# Mutating a nanobody against LfgN

The target is LfgN from Photobacterium: MSQKSISIIKRFIQDIHNDLSDYQQLYQLLKVQHYNMLHRNGDKLTAMAEPHQHLLQQLQLRAEQRTRLLNQLGMDSSPDSINRLIAALPSQYRHPVSGKWQKLKELVHTCMAQNERNSRLLMMQQDILTQVLHPDNDATYQPA

The starting nanobody, numbered sequentially rather than by an antibody scheme: EVQLVESGGGLVQAGGSLRLSCVASGITISGRIMAWYRQPPGNERDWVATILPIGTIYADSVKGRFTVSRDNAKNTLYLQMNSLEPEDTATYYCWDEPDNIWGQGTLVTVSS

In silico complex, binder last:
Amino acid sequence: MSQKSISIIKRFIQDIHNDLSDYQQLYQLLKVQHYNMLHRNGDKLTAMAEPHQHLLQQLQLRAEQRTRLLNQLGMDSSPDSINRLIAALPSQYRHPVSGKWQKLKELVHTCMAQNERNSRLLMMQQDILTQVLHPDNDATYQPA
Amino acid sequence: EVQLVESGGGLVQAGGSLRLSCVASGITISGRIMAWYRQPPGNERDWVATILPIGTIYADSVKGRFTVSRDNAKNTLYLQMNSLEPEDTATYYCWDEPDNIWGQGTLVTVSS
Repeated sequence: MSQKSISIIKRFIQDIHNDLSDYQQLYQLLKVQHYNMLHRNGDKLTAMAEPHQHLLQQLQLRAEQRTRLLNQLGMDSSPDSINRLIAALPSQYRHPVSGKWQKLKELVHTCMAQNERNSRLLMMQQDILTQVLHPDNDATYQPA
Repeated sequence: EVQLVESGGGLVQAGGSLRLSCVASGITISGRIMAWYRQPPGNERDWVATILPIGTIYADSVKGRFTVSRDNAKNTLYLQMNSLEPEDTATYYCWDEPDNIWGQGTLVTVSS
């Protein structure tokens, strides 16, 4: 294994660690966002927007960097390529990195699920506001 | 069991300073989103500040006067309150916001 390949592999492993940290932060932020949407704390939601956007930008840049690192090894960023890379690691890294990668995939799915819950909550709150701003009682006049 | 215990409240004259502490047990506060809230007498709880790993945000009424910090080794969240005004009189609560865990509160009274 070349010195260049070893260097790229070490950066890839650090990249997984950084993503785990940032996605854990994203999950916390999404839960906090959900709570404040439920309680209609608009000022706090507005204040959270900039930290939220910075975290998303950080994750996006790291994903682009990870794709560059894999491309330098002649690989794409597909799940199959990453699994093959991990399986080919020196034995001292193989199990720890595989565990962190699995945890990262689970955390990403958890964040996606929470983001979908937040999106649905926002849509429900807008629908209620529309009914209040257009206060007709069509449901009472439309029994059929 | 997770507990948050606030301390450092008391009586202070307007213009004075206080430092509140929130000691956590059963959780590690490093990397967690934590908040300070306050409840003025006879009123609803108001947001004061939220500390995130990537920065701290403050309500407009306290910005520039209050500072949140944490000491990960002591598992403790702090609220430094400067230039206190009578309107800052409230019970102050520490909050683990993602898991909805509140402390019992510490009373701050600012006399004119």

All structures and binding outcomes here come from computation, and none has been measured.

## Ile33Pro

What happens when proline replaces Ile33 in the binder's CDR1?

Result: Computed binding goes down sharply. Ile33 rests against target Gln28, Leu29 and Val32, and its backbone hydrogen bonds to Gln28. The mutant cannot be placed reliably on the target. Proline restricts the backbone and lacks isoleucine's branched shape, so it probably fits this patch poorly.

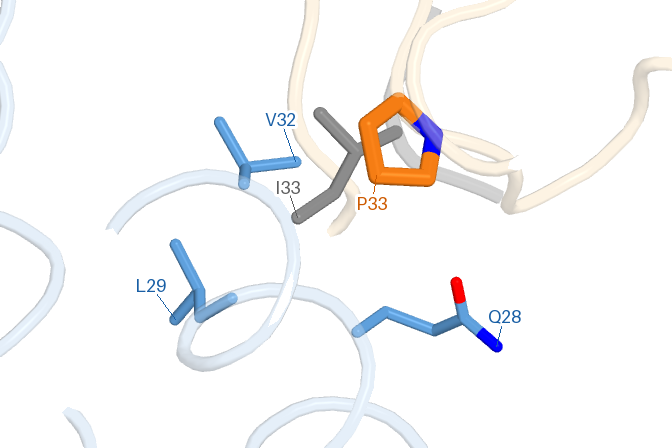
Ile33Pro, with the old side chain in gray, the new one in orange, and target Gln28, Leu29 and Val32 in blue. Dashes in these pictures mark polar contacts in a single prediction; a bond that most other predictions lack is treated as absent in the text.

## Thr50Glu

How does a negative charge fare at position 50 in CDR2?

Result: The mutant ranks lower than the parent sequence. Thr50 hydrogen bonds to target Lys44, and although glutamate could in principle pair with that lysine, no dependable bound structure emerges. The site may be too enclosed to accommodate a charge.

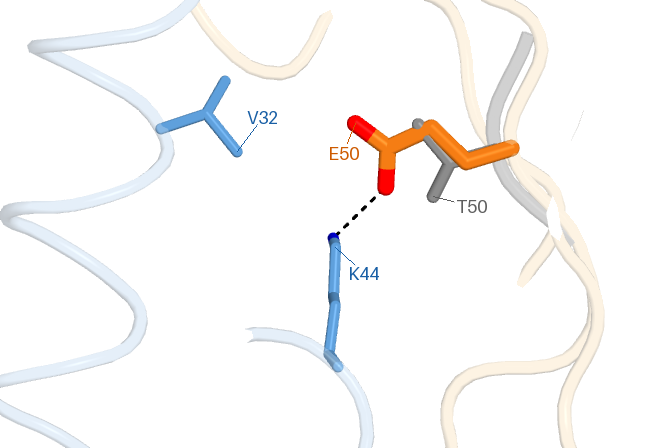
Thr50Glu beside target Val32 and Lys44.

## Pro53Arg

What does arginine do in place of Pro53 in CDR2?

Result: Predicted binding is improved, and this mutant becomes the parent sequence. Proline leans on target Gln25, whereas arginine forms a salt bridge with target Asp22. In CDR1, the backbone hydrogen bond of Gly31 moves from target Gln28 to Gln25, which binder Ile33 now also touches. The salt bridge need not be the cause, since releasing the loop from proline could be enough.

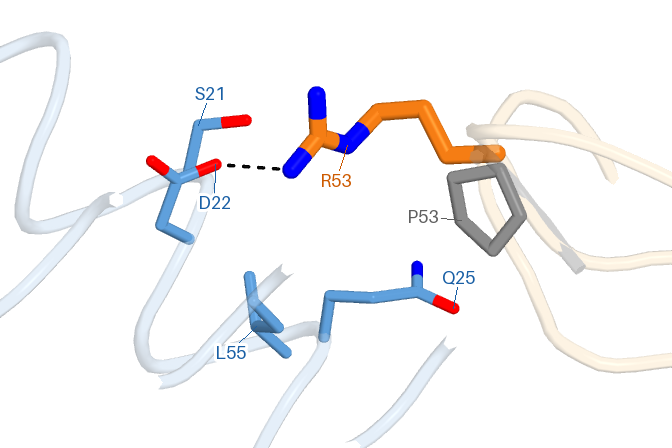
Pro53Arg with target Ser21, Asp22 and Gln25.

## Trp95Phe

Does the size of the aromatic side chain at CDR3 position 95 matter?

Result: Computed binding goes up with phenylalanine, and the mutation is carried forward. Both side chains lie against target Tyr35. Binder Asn100 now joins them, and Arg53 adds contacts with target Ser21 and Gln25. Meanwhile, binder Thr50 loses its hydrogen bond to target Lys44, and Pro98 parts from target Val32. The smaller ring may let the surrounding loops settle more comfortably.

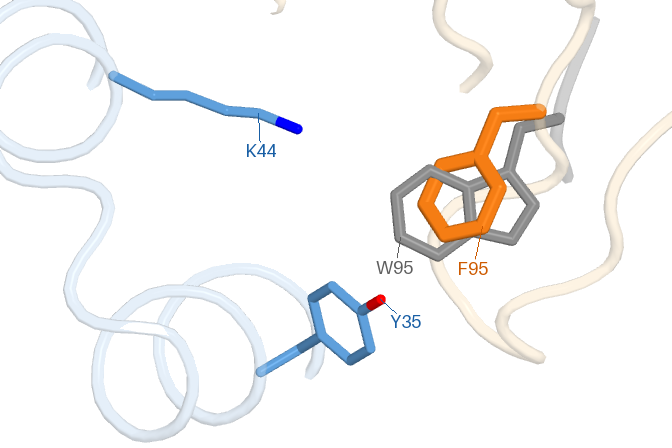
Trp95Phe near target Tyr35 and Lys44.

## Ile33Gln

Can polar glutamine stand in for Ile33 in CDR1?

Result: Predicted binding is greatly reduced. Glutamine keeps the backbone hydrogen bond to target Gln28 and still meets Val32, but it gives up isoleucine's packing against Gln25, Gln28 and Leu29. Binder Gly31 also loses its bond to target Gln25. This suggests that the nonpolar side chain matters even when its backbone bond survives.

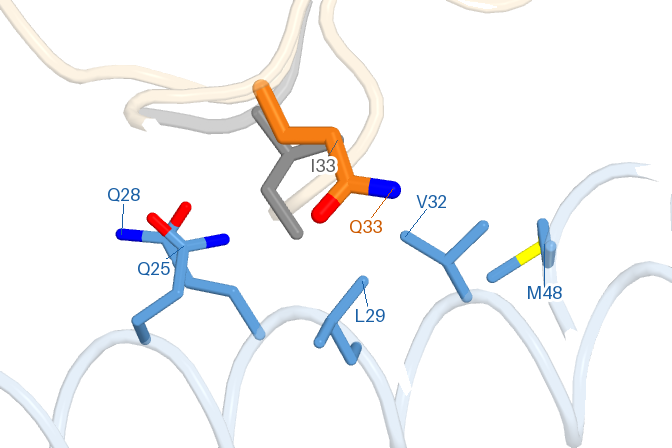
Ile33Gln among target Gln25, Gln28, Leu29, Val32 and Met48.

## Thr50Trp

What comes of putting tryptophan at position 50 in CDR2?

Result: This mutant ranks far lower. Thr50 only grazes target Lys44 in the parent sequence, while tryptophan presses against Lys44, Ala47 and Met48. However, binder Ile33 loses target Gln25 and Val32, and the bond from binder Gly31 to Gln25 disappears. The bulky ring seems to make its own contacts at the expense of CDR1.

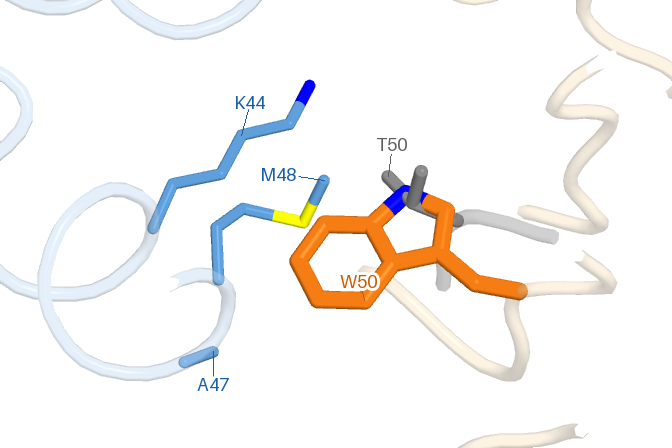
Thr50Trp with target Lys44, Ala47 and Met48.

## Arg53Ser

How does a small serine compare with Arg53 in CDR2?

Result: Predicted binding is essentially unchanged, and arginine stays. Serine drops the contacts with target Ser21 and Asp22, instead touching and hydrogen bonding to Gln25. Binder Gly31 gains a backbone bond to target Gln28. The salt bridge therefore looks dispensable, which supports the idea that the earlier gain comes from removing proline.

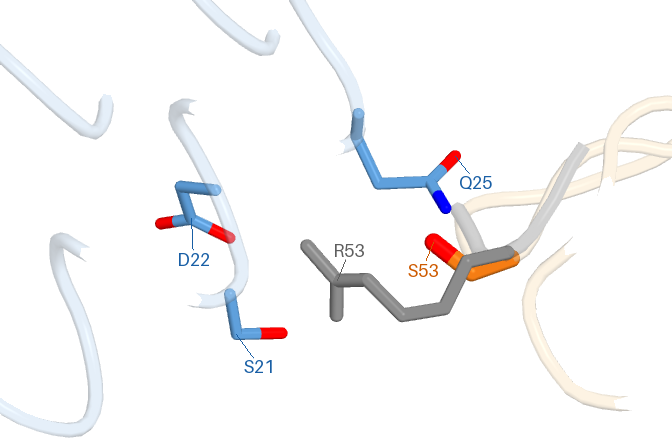
Arg53Ser alongside target Ser21, Asp22 and Gln25.

## Glu97Asp

What if the acidic side chain at CDR3 position 97 is one carbon shorter?

Result: The mutant ranks higher, so Asp97 enters the parent sequence. Like glutamate, aspartate touches target Val32 and forms a salt bridge with Lys44. Next door, binder Pro98 regains its contact with target Val32, while Arg53 lets go of target Ser21. A shorter side chain may hold the same charge pair with less flexibility and allow CDR3 to sit closer.

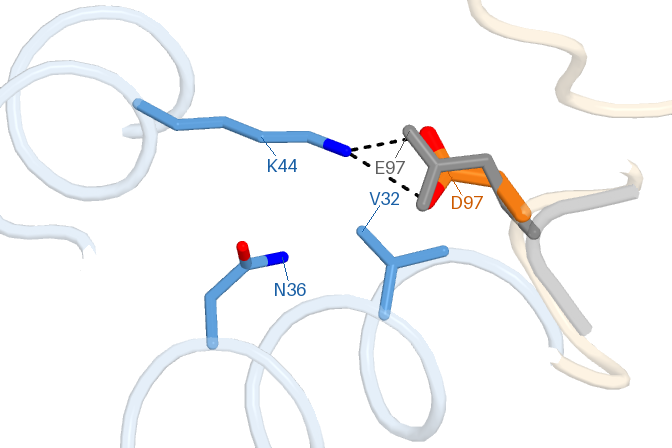
Glu97Asp with target Val32, Asn36 and Lys44.

## Gly31Asp

What is the effect of replacing Gly31 in CDR1 with aspartate?

Result: Computed binding stays about level, and glycine is retained. The backbone still hydrogen bonds to target Gln25 and now also to Gln28, but binder Ile33 and Arg53 lose contacts with Gln25. Position 31 interacts through its backbone either way, which may explain why the added side chain matters little.

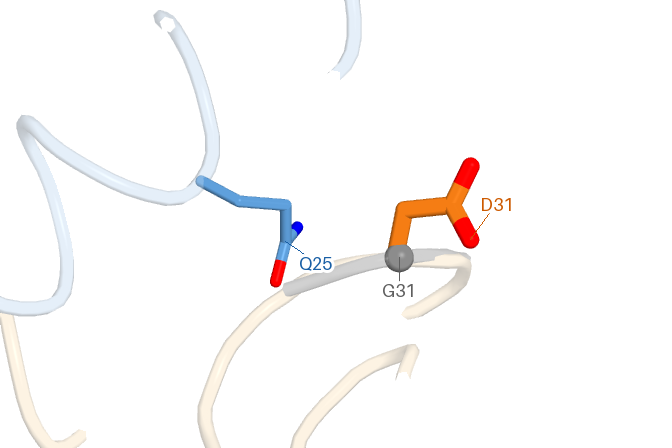
Gly31Asp next to target Gln25.

## Ile33Arg

How does CDR1 respond to arginine at position 33?

Result: Computed binding goes down steeply. Where isoleucine spans target Gln25, Gln28, Leu29 and Val32, arginine finds no lasting partner. The nanobody shifts, breaking its backbone bonds to target Gln25 and separating its Phe95 from target Tyr35. As with proline and glutamine, the likely problem is the loss of a well-fitted nonpolar side chain.

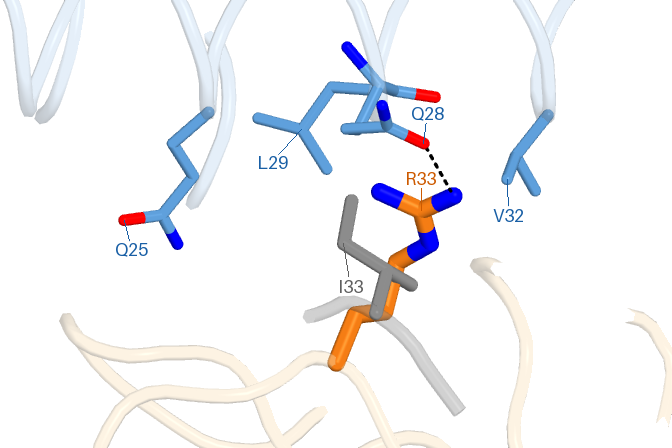
Ile33Arg with target Gln25, Gln28, Leu29 and Val32.

## Pro98Met

What follows when flexible methionine replaces Pro98 in CDR3?

Result: Predicted binding is reduced. Proline sits against target Gln28 and Val32, while methionine keeps only Gln28. Binder Thr50 gains contact with target Lys44, but CDR1 loses its backbone bonds to target Gln25 and Gln28. Here proline's compact, rigid ring may help the neighboring loop stay seated.

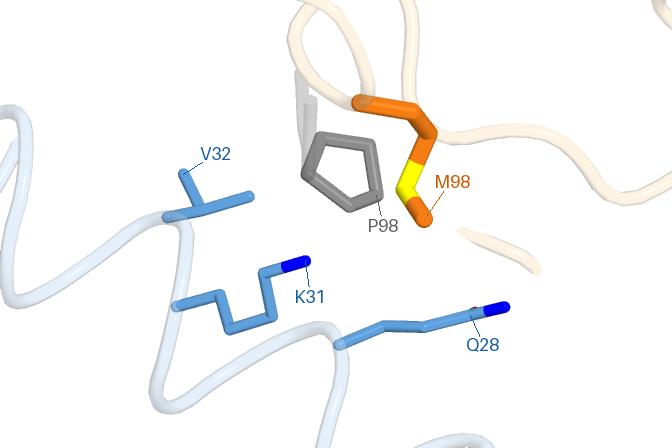
Pro98Met near target Gln28, Lys31 and Val32.

## Arg53Lys

Does it matter whether arginine or lysine occupies position 53 in CDR2?

Result: The two rank about equally, and the parent sequence keeps arginine. Lysine preserves the backbone bond to target Gln25, rests against that residue and hydrogen bonds to target Ser21. Despite its charge, it makes no salt bridge with target Asp22, again suggesting that this pairing is optional.

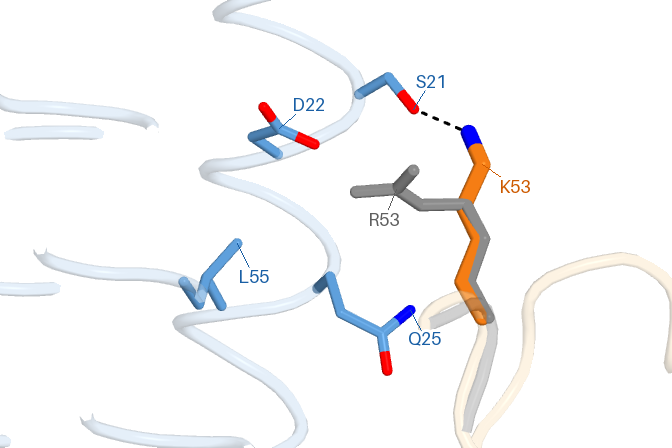
Arg53Lys beside target Ser21, Asp22 and Gln25.

## Thr50Met

How does methionine do at position 50 in CDR2?

Result: Predicted binding is about the same, so the mutation is not adopted. Threonine's marginal contact with target Lys44 gives way to packing against Met48. In exchange, binder Ile33 loses target Gln25 and binder Leu52 loses target Leu29. The gain and losses may cancel, with a flexible chain fitting more easily than tryptophan.

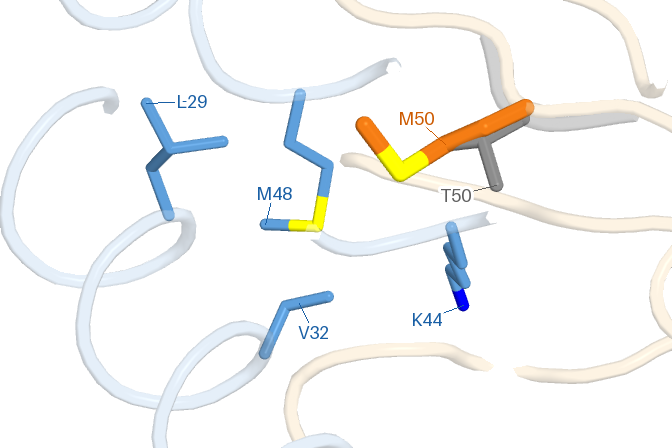
Thr50Met among target Leu29, Val32, Lys44 and Met48.

## Ala35Lys

What happens when the binder's Ala35, in CDR1, becomes lysine?

Result: The mutant ranks far below the parent sequence. Alanine lies just within reach of target Lys44, and with lysine there is no trustworthy prediction of the complex. A long, positive side chain could both crowd this spot and repel the target's lysine.

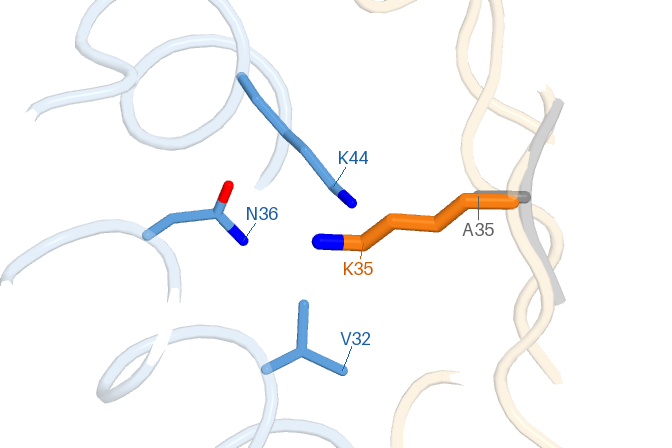
Ala35Lys, laid onto the parent sequence's pose, with target Val32, Asn36 and Lys44.

## Thr50Ile

What about isoleucine, branched like threonine but nonpolar, at CDR2 position 50?

Result: Computed binding holds roughly steady, and threonine remains. Isoleucine makes fuller contact with target Lys44 and reaches Met48. As with methionine, binder Ile33 loses target Gln25 and binder Leu52 loses target Leu29. Extra packing here again appears to be offset elsewhere.

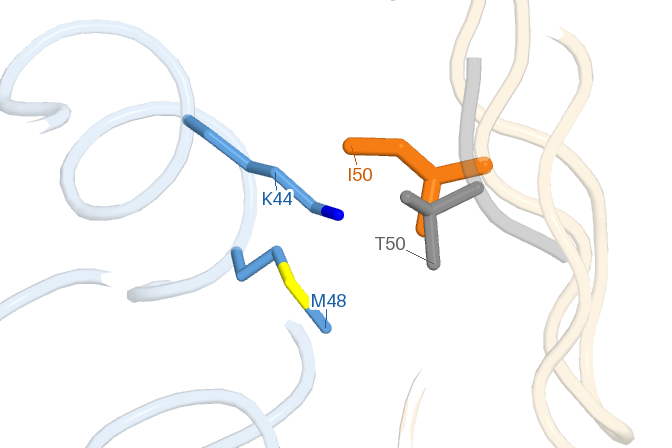
Thr50Ile with target Lys44 and Met48.

## Arg53Asn

Can neutral asparagine take the place of Arg53 in CDR2?

Result: Predicted binding is effectively unchanged, leaving the parent sequence as it is. Asparagine simply lies against target Gln25, without arginine's backbone bond to it or the salt bridge to target Asp22. Binder Gly31 adds a backbone bond to target Gln28. Position 53 seems to accept quite different polar residues.

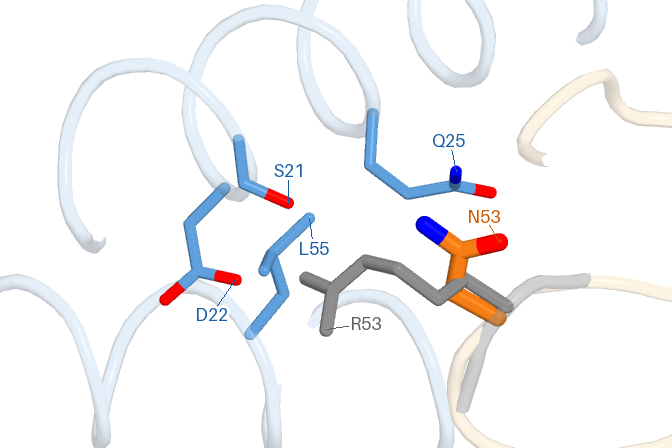
Arg53Asn near target Ser21, Asp22 and Gln25.

## Phe95Tyr

What does adding a hydroxyl to Phe95 in CDR3 do?

Result: The mutant ranks about level with the parent sequence, which keeps phenylalanine. Phe95 rests on target Tyr35, whereas the new tyrosine only brushes that residue and target Lys44. In CDR2, Arg53 and Ile54 pick up target Ser21 and Leu55, respectively. Ring size may matter more here than close packing against target Tyr35.

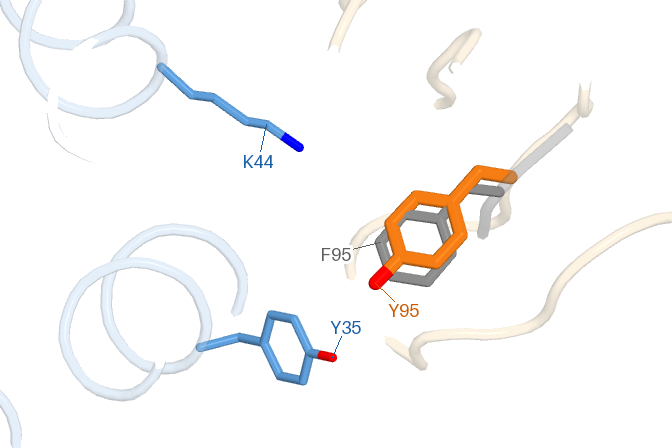
Phe95Tyr alongside target Tyr35 and Lys44.

## Ile57Leu

Does moving the side-chain branch at CDR2 position 57 make a difference?

Result: Computed binding shows no clear change, and isoleucine stays. Both residues cover target Ala47, Met48 and Pro51, although in the mutant binder Arg53 loses its backbone bond to target Gln25. This nonpolar patch appears to accept either shape.

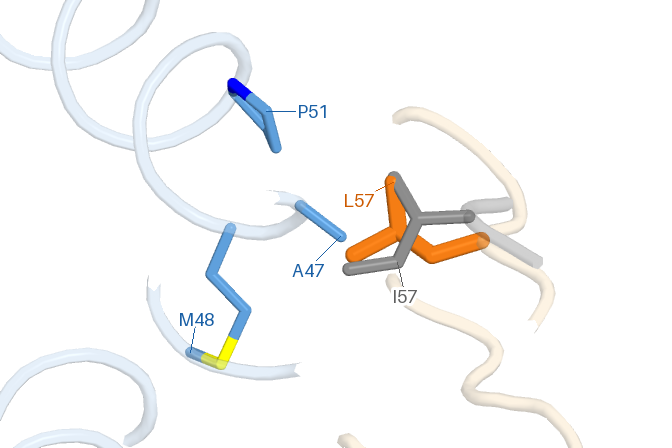
Ile57Leu with target Ala47, Met48 and Pro51.

## The final design: Pro53Arg/Trp95Phe/Glu97Asp

The best design carries Pro53Arg/Trp95Phe/Glu97Asp. It ranks far higher than the starting nanobody, and its interface is predicted with confidence.

Its sequence: EVQLVESGGGLVQAGGSLRLSCVASGITISGRIMAWYRQPPGNERDWVATILRIGTIYADSVKGRFTVSRDNAKNTLYLQMNSLEPEDTATYYCFDDPDNIWGQGTLVTVSS

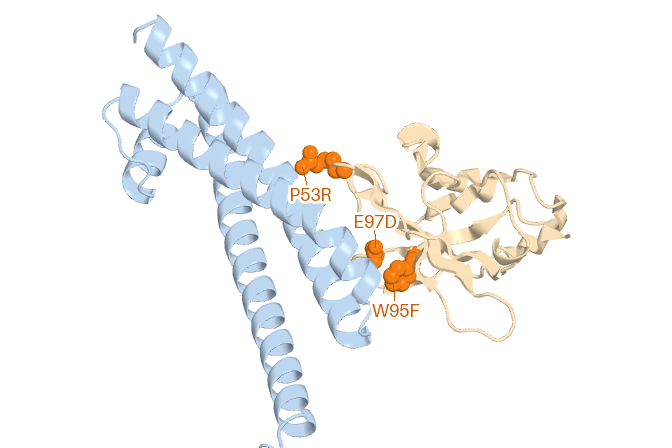
The final complex, with LfgN in pale blue, the binder in pale orange and the Pro53Arg/Trp95Phe/Glu97Asp side chains as orange spheres.

## What LfgN wants from a binder

On this mostly helical surface, the predictions favor keeping isoleucine at binder position 33, where it covers target Gln25, Gln28, Leu29 and Val32. More nonpolar contact comes from binder Leu52, Ile54 and Ile57, which together meet target Leu29, Ala47, Met48 and Pro51. Leucine serves about equally well at 57.

In CDR3, the predictions favor compact side chains: a single aromatic ring at 95 near target Tyr35, aspartate at 97 to pair with target Lys44, and proline at 98 against target Gln28 and Val32. Binder Asp99 pairs with target Lys31, binder Asn100 touches target Tyr35, and framework Tyr37 and Trp47 contact target Lys44, though no mutant tests these positions.

Other binder positions allow more freedom. Arginine ranks above proline at 53, but serine, lysine and asparagine do about as well as arginine, so a positive charge seems unnecessary. Position 31 accepts glycine or aspartate, and position 50 accepts threonine, methionine or isoleucine.

The predictions disfavor proline, glutamine or arginine at 33, lysine at 35, glutamate or tryptophan at 50, and methionine at 98. New contacts alone do not ensure better predicted binding, so each mutation is best judged together with its effect on the neighboring loops, especially the fit of binder Ile33 against the target.